Shaping a minibinder against a phBC6A51-type homeodomain protein

A tyrosine stood out on one helix of the target, offering a broad aromatic ring beside a glutamate and a run of leucines and other nonpolar residues. The target was a homeodomain phBC6A51-type domain-containing protein from Bacillaceae, and its partner was an 85-residue minibinder. Every structure and binding effect described here was computed, and none was measured.

Target sequence: MMTNKDYQEIVEKKYGKPLKEIMYELCVIRDVVPWEGASELGVPKSTFLSWRNKFRFGPVQRKADFARQMRDNTINKYKQELEDIDFERDFIYKDEKTIRGFKEIMERLLELEKYKRTLLDDDDTSSDILITMKIAAIEQTLNYLMEYEQGKLHEEFNRERERIHYGRK

Starting binder: SNNLEQDMKIFSIEFLIELAEAESFEEGLEKLKEMSKDLKAKHPDQKFQMLLNAHIFLFLEIVFLYFGEPLDEEEMTKFFDEIDN

Backbone model:
């Protein structure tokens, strides 16, 4: 009776390379279904699935691992950005009732949300989605403020306010 | 929708201008409710609601911070219950 270890020795000898490389070619590059891969290698389907799961080369596992890598890269970027930030520092412009006051408030919220994201448990997907959407909203609004400061929105906005104002009659 | 990003841009700038003129937390909060209801009514598709709510939640937190009010999860929940009805 042959074991999975016995099958591995036969397959590696036949193809002249490590099992992981053989399985990568089948599962990731060629994206074969389990019965095709097992048939090609001359192994039981259960043996093929065991190896695919061991290496995490199944399509669901590959998508999950990629998403995790993207998340980890972003979180490491945030940790570097936040390294020297004093979250308790005073506001300078907050009370000016100006664009730079609102910018300061939003920039502080952005720092805080990024920090919160770095503290999440790996499996708290719902919190990660909500924090990510909030980060995106802050970044998008800061971009709107930049466009406003550059004068891109002043003419459009002023015309719209004048239209609404006279439309009240 | 074609106009969602433009409407969110106008909403964001217009609300901050209104907030700068508001005399109280209650006035700022009521203005945000009014504008948020209008924005959500214009974009009723369920696929936009998480994005709209994320932006509105940001402005709700700004109202609290702008007036120096402590963040209050119960009041924020009531806010969203009202704008969704």
């Amino acid at each position: 009776m042959m074991t999975n270890k016995d099958y591995q020795e036969i397959v590696e000898k036949k193809y002249g390379k490590p099992l992981k490389e053989i399985m990568y070619e089948l599962c990731v590059i060629r994206d074969v279904v389990p019965w095709e891969g097992a048939s090609e290698l001359g192994v039981p389907k259960s043996t093929f699935l065991s190896w695919r799961n061991k290496f995490r080369f199944g399509p669901v596992q590959r998508k999950a691992d990629f998403a995790r890598q993207m998340r980890d890269n972003t979180i490491n970027k945030y940790k570097q950005e936040l390294e020297d930030i004093d979250f308790e520092r005073d506001f300078i412009y907050k009370d000016e009732k100006t664009i730079r006051g609102f910018k300061e408030i939003m920039e502080r919220l952005l720092e805080l949300e990024k920090y919160k994201r770095t503290l999440l448990d790996d499996d708290d997907t719902s919190s990660d989605i909500l924090i990510t959407m909030k980060i995106a909203a802050i970044e998008q609004t800061l971009n709107y403020l930049m466009e406003y400061e550059q004068g891109k929105l002043h003419e459009e906005f002023n015309r719209e306010r004048e239209r609404i104002h006279y439309g009240r009659k | 929708s074609n106009n969602l990003e433009q409407d969110m841009k106008i909403f964001s700038i217009e609300f901050l201008i209104e907030l700068a003129e508001a005399e109280s937390f209650e006035e700022g909060l009521e203005k945000l409710k009014e504008m948020s209801k209008d924005l959500k009514a214009k974009h009723p598709d369920q696929k936009f609601q998480m994005l709209l709510n994320a932006h509105i939640f940001l402005f709700l937190e700004i109202v609290f911070l702008y007036f120096g009010e402590p963040l209050d999860e119960e009041e924020m929940t009531k806010f969203f219950d009202e704008i969704d009805n």

That tyrosine was Y144. The binder's first helix lay against it and reached across to the target's F102, while its third helix ran from M133 toward I105. Below, positions up to 85 belong to the binder and higher ones to the target. Each design was made from the working design, the best so far, and compared with it.

Given E5A and K9P, the binder was predicted to bind much less readily. In the first helix, E5 had only grazed the target's Y144, but K9 had rested against Y144 and L153 and formed a salt bridge with E147. The new design could not be placed reliably. Proline removes the charge and disrupts helices, making it the likelier culprit, though it was not tested alone.

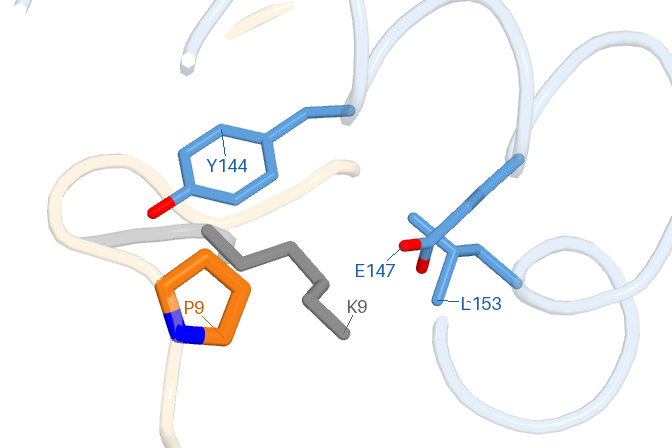
K9P laid onto the earlier pose near Y144, E147 and L153, with the old side chain gray, the new one orange and target residues blue. Here and below, any dashes link polar atoms that lie close in one sampled model; the description keeps to bonds found in a majority of the models.

The M50L and H55N variant looked like a far worse binder in the prediction. These third-helix residues had touched the target's M133 and A137, respectively, and no dependable binding arrangement remained. Both replacements have less reach, and asparagine suits helices poorly, so either could have contributed.

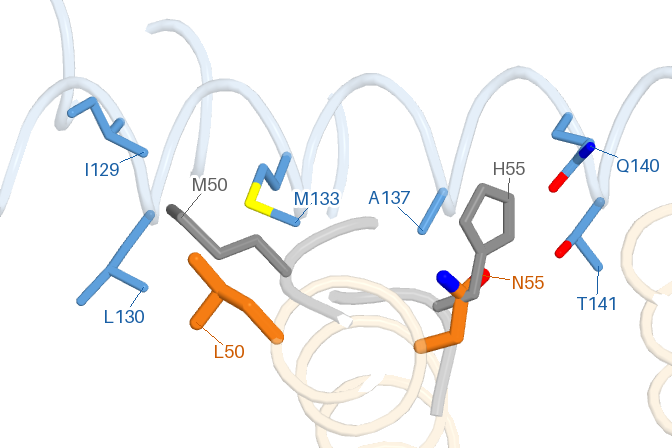
H55N and M50L with the target's L130, M133, A137, Q140 and T141.

Computationally, the binder carrying I62V bound more favorably, and it became the working design. In the third helix, I62 had pressed against M106, whereas valine only brushed F102, I105, M106 and L109. Nearby, the binder's L58 traded A137 for M106 and T141, and M8 gained contact with Y144. Removing one carbon may have let the surrounding side chains settle closer.

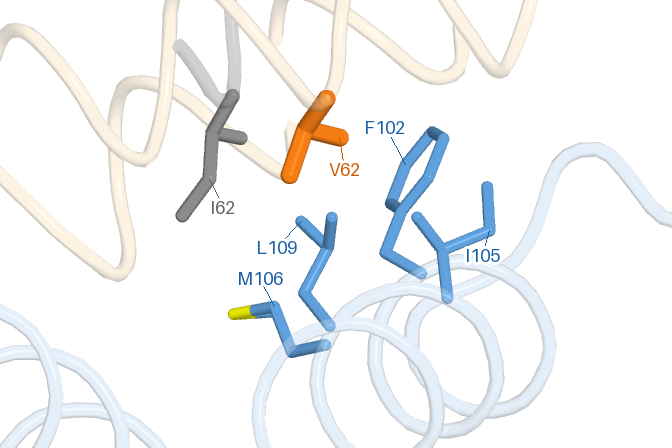
I62V with the target's F102, I105, M106 and L109.

Swapping in L71Y left a much weaker predicted binder. This loop leucine had made no lasting contact with the target, yet the variant had no trustworthy placement. The contacts did not explain the loss; perhaps tyrosine disturbed the binder's own fold.

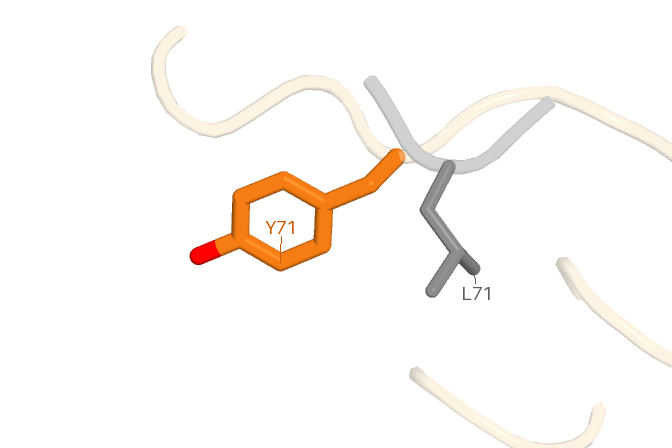
L71Y, with no target residue near enough to draw.

Together, K9E and A20G severely compromised predicted affinity. K9 had by now formed salt bridges with both E147 and E156, while A20, farther along the helix, touched F102. The variant's position on the target was uncertain. Glutamate would face like charges, and glycine would remove a nonpolar contact and loosen the helix, so both changes were suspect.

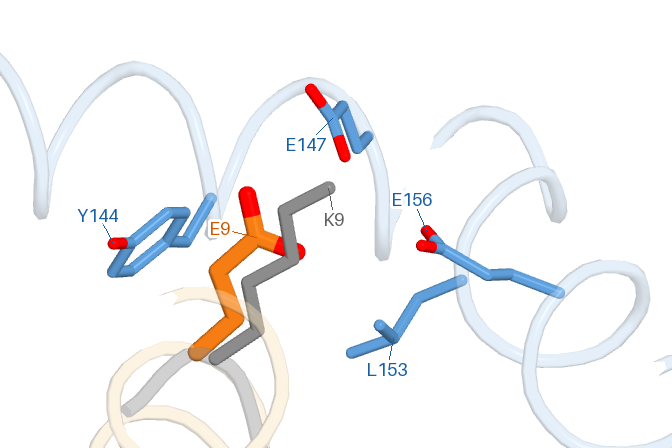
K9E laid onto the earlier pose near Y144, E147, L153 and E156.

With A54M and F59Y, the modelled complex seemed far more loosely bound. In the third helix, A54 had hardly reached M133 and A137, while methionine lay against M133 and K134. Tyrosine kept F59's contact with T141, added a hydrogen bond to it and reached M106. However, I13 lost L153, L58 shifted from T141 to A137, and Y66 lost I105. Local gains may have come at the expense of the wider fit.

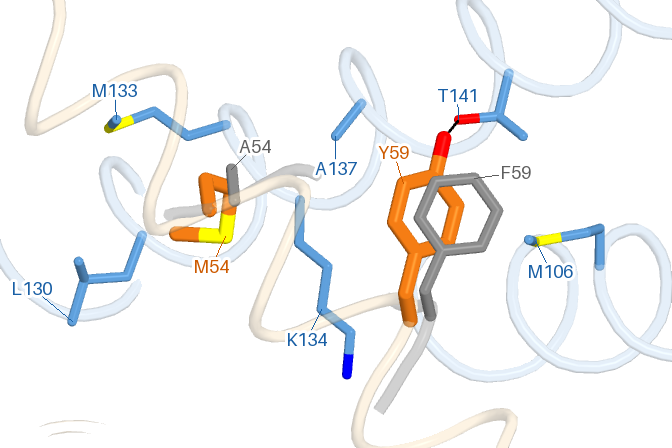
A54M and F59Y with the target's M106, M133, K134, A137 and T141.

Carrying L19W, the binder was expected to engage the target much less readily. Leucine in the first helix had sat against F102, and with tryptophan no convincing complex emerged. Its large, rigid ring system probably did not fit there.

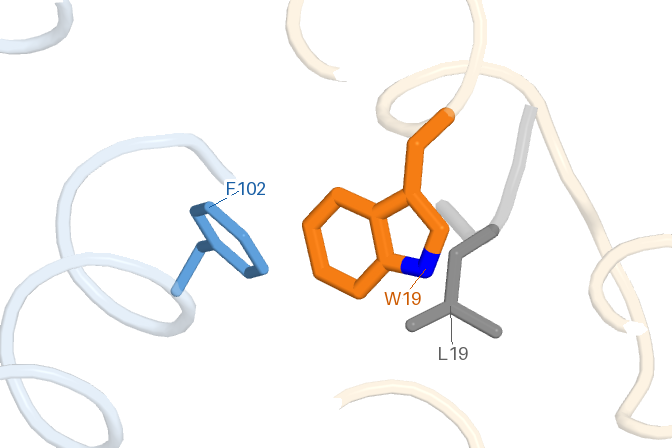
L19W beside the target's F102.

The M8L variant looked like a better binder in the prediction and joined I62V in the working design. Both side chains lay against Y144, so the contacts did not explain the gain. Leucine is less flexible than methionine and may have lost less freedom on meeting the ring.

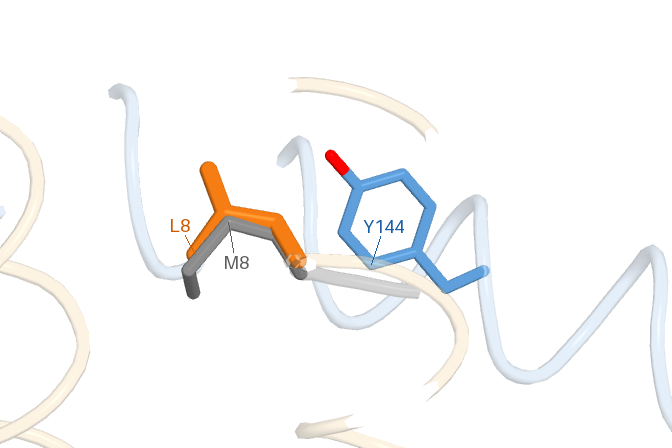
M8L beside the target's Y144.

Computationally, the binder carrying E61F and L65I bound far less favorably. In the third helix, E61 had formed a salt bridge with K134, and L65 had touched I105 and L109. The variant found no reliable placement. Replacing a charge with a bulky ring was the more drastic change, but this pair could not settle the cause.

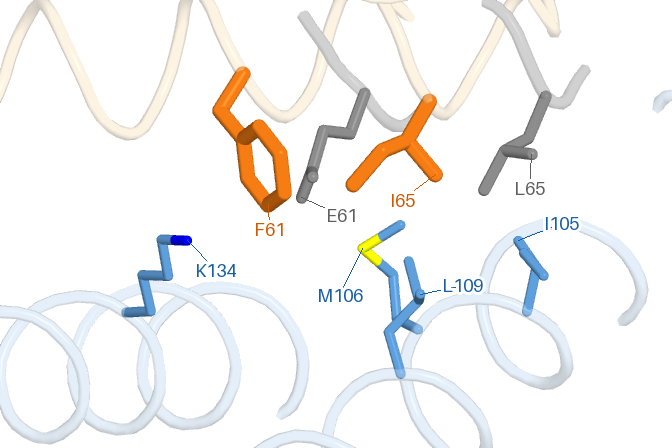
L65I and E61F with the target's I105, M106, L109 and K134.

Swapping in I13D and Y66F gave a much weaker predicted binder. I13 had nestled among L145, Y148 and L153, while Y66 in the third helix had met K97, F102 and I105. The new binding arrangement was unresolved. Burying aspartate's charge in a nonpolar patch seemed costlier than removing a hydroxyl, though the changes were not separated.

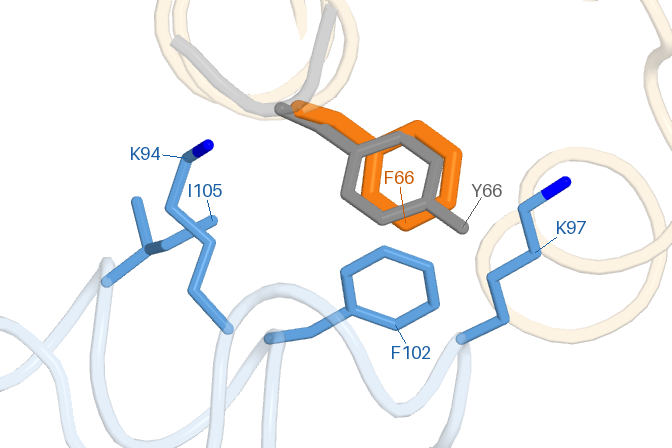
Y66F laid onto the earlier pose near K94, K97, F102 and I105.

The H55R change left predicted affinity about the same and was not kept. Arginine preserved histidine's contact with A137 and its hydrogen bond to Q140. Elsewhere, S12 gained Y144 and L58 lost T141. Either polar side chain apparently served here.

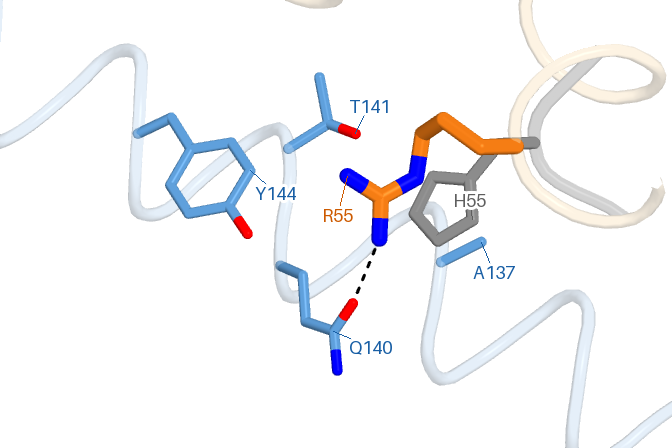
H55R with the target's A137, Q140, T141 and Y144.

With Y66V, the modelled complex seemed about as tightly bound, and the working design retained tyrosine. Valine kept K97 but gave up F102 and I105. L65 also lost I105 and L58 moved from T141 to A137, while S12 gained Y144 and A54 gained M133. These shifts may have balanced out, and the ring appeared dispensable.

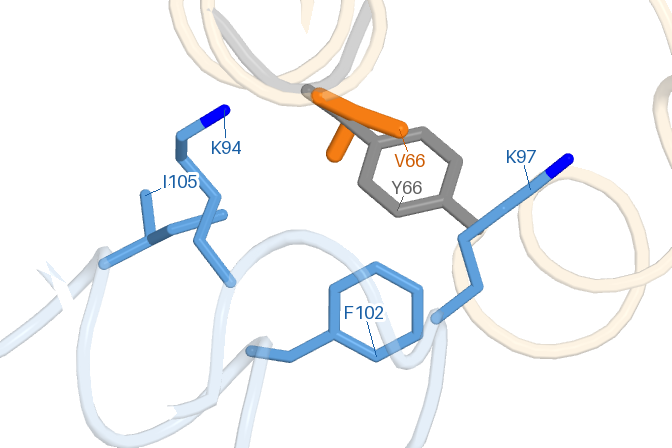
Y66V with the target's K94, K97, F102 and I105.

Given A54Y and L65I, the binder was predicted to bind more readily, and both changes entered the working design. Tyrosine lay against M133 and K134, where alanine had made only glancing contact with M133 and A137. Isoleucine kept I105 and L109 and added the target's loop residues F91 and K94, the latter through a backbone hydrogen bond. M50 lost M133, and E61 lost its salt bridge.

Neither change could take sole credit. Methionine at 54 had reached the same partners in a much poorer design, so those contacts guaranteed nothing. L65I had also appeared in a much poorer design, which now pointed toward its companion there, E61F.

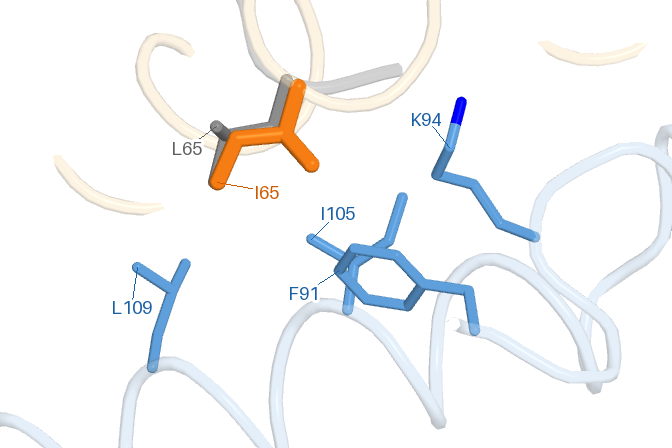
L65I with the target's F91, K94, I105 and L109.

The L58V variant looked neither better nor worse in the prediction and was set aside. Leucine had touched M106, I138 and T141, whereas the shorter valine kept only I138. Y54 lost K134 and I65 lost its hydrogen bond, but Y66 formed one with K97. E61 regained its salt bridge while nearing the like-charged E113. Gains and losses apparently cancelled.

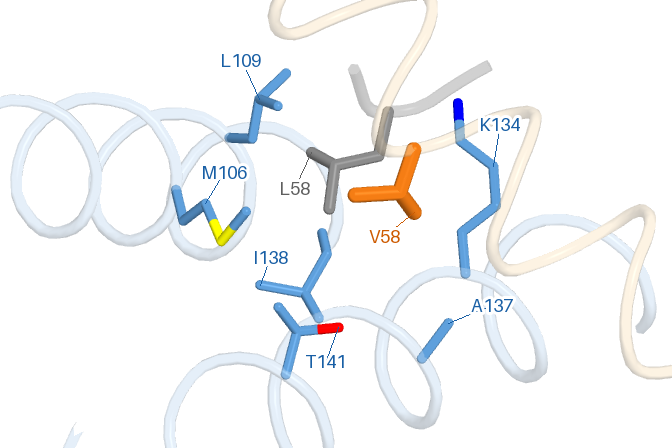
L58V with the target's M106, L109, K134, A137, I138 and T141.

Computationally, the binder carrying L8F and Y66Q bound far less favorably. L8 had rested on Y144, while Y66 had touched F102 and I105 and shared a backbone hydrogen bond with K94. No credible placement remained. Phenylalanine may have crowded Y144, or glutamine may have been too polar for a spot that had tolerated valine.

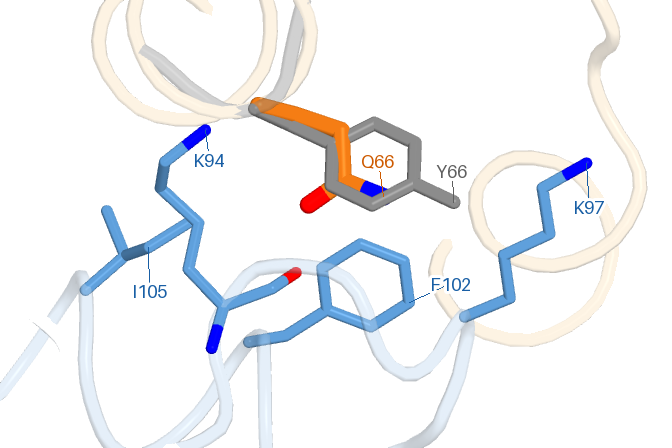
Y66Q laid onto the earlier pose near K94, K97, F102 and I105.

The best design overall carried M8L, A54Y, I62V and L65I. It was predicted to bind far better than the starting binder, with a confidently modelled interface.

Final binder: SNNLEQDLKIFSIEFLIELAEAESFEEGLEKLKEMSKDLKAKHPDQKFQMLLNYHIFLFLEVVFIYFGEPLDEEEMTKFFDEIDN

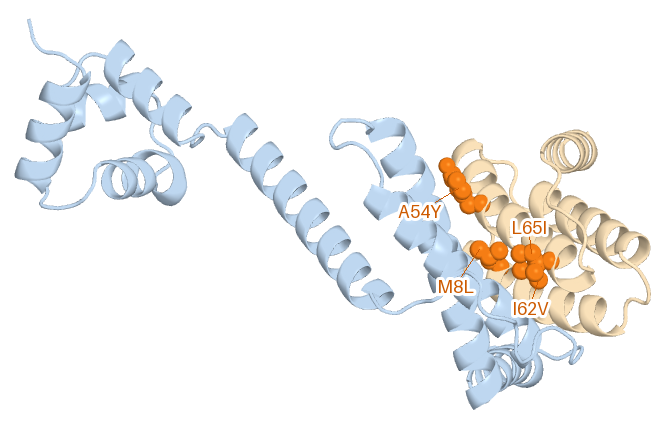
The whole final complex, with the target pale blue, the binder pale orange and side chains that differ from the start as orange spheres.

The predictions favored a largely nonpolar binder face with polar residues at its edges. On the first helix, that meant leucine at 8 against the target's Y144, lysine at 9 beside E147 and E156, isoleucine at 13 near L145 and Y148, and L16, L19 and A20 around F102. On the third, they favored F59 against M106 and T141, a compact valine at 62, and Y54 together with I65, reaching M133 and F91, respectively. There was latitude for histidine or arginine at 55, leucine or valine at 58, and tyrosine or valine at 66.

The clearest things to avoid were tryptophan at 19 and tyrosine at loop position 71. Paired changes also argued, less certainly, against proline or glutamate at 9, aspartate at 13, glycine at 20 and phenylalanine at 61. Across this site, the predictions favored side chains that fitted together over simply adding contacts.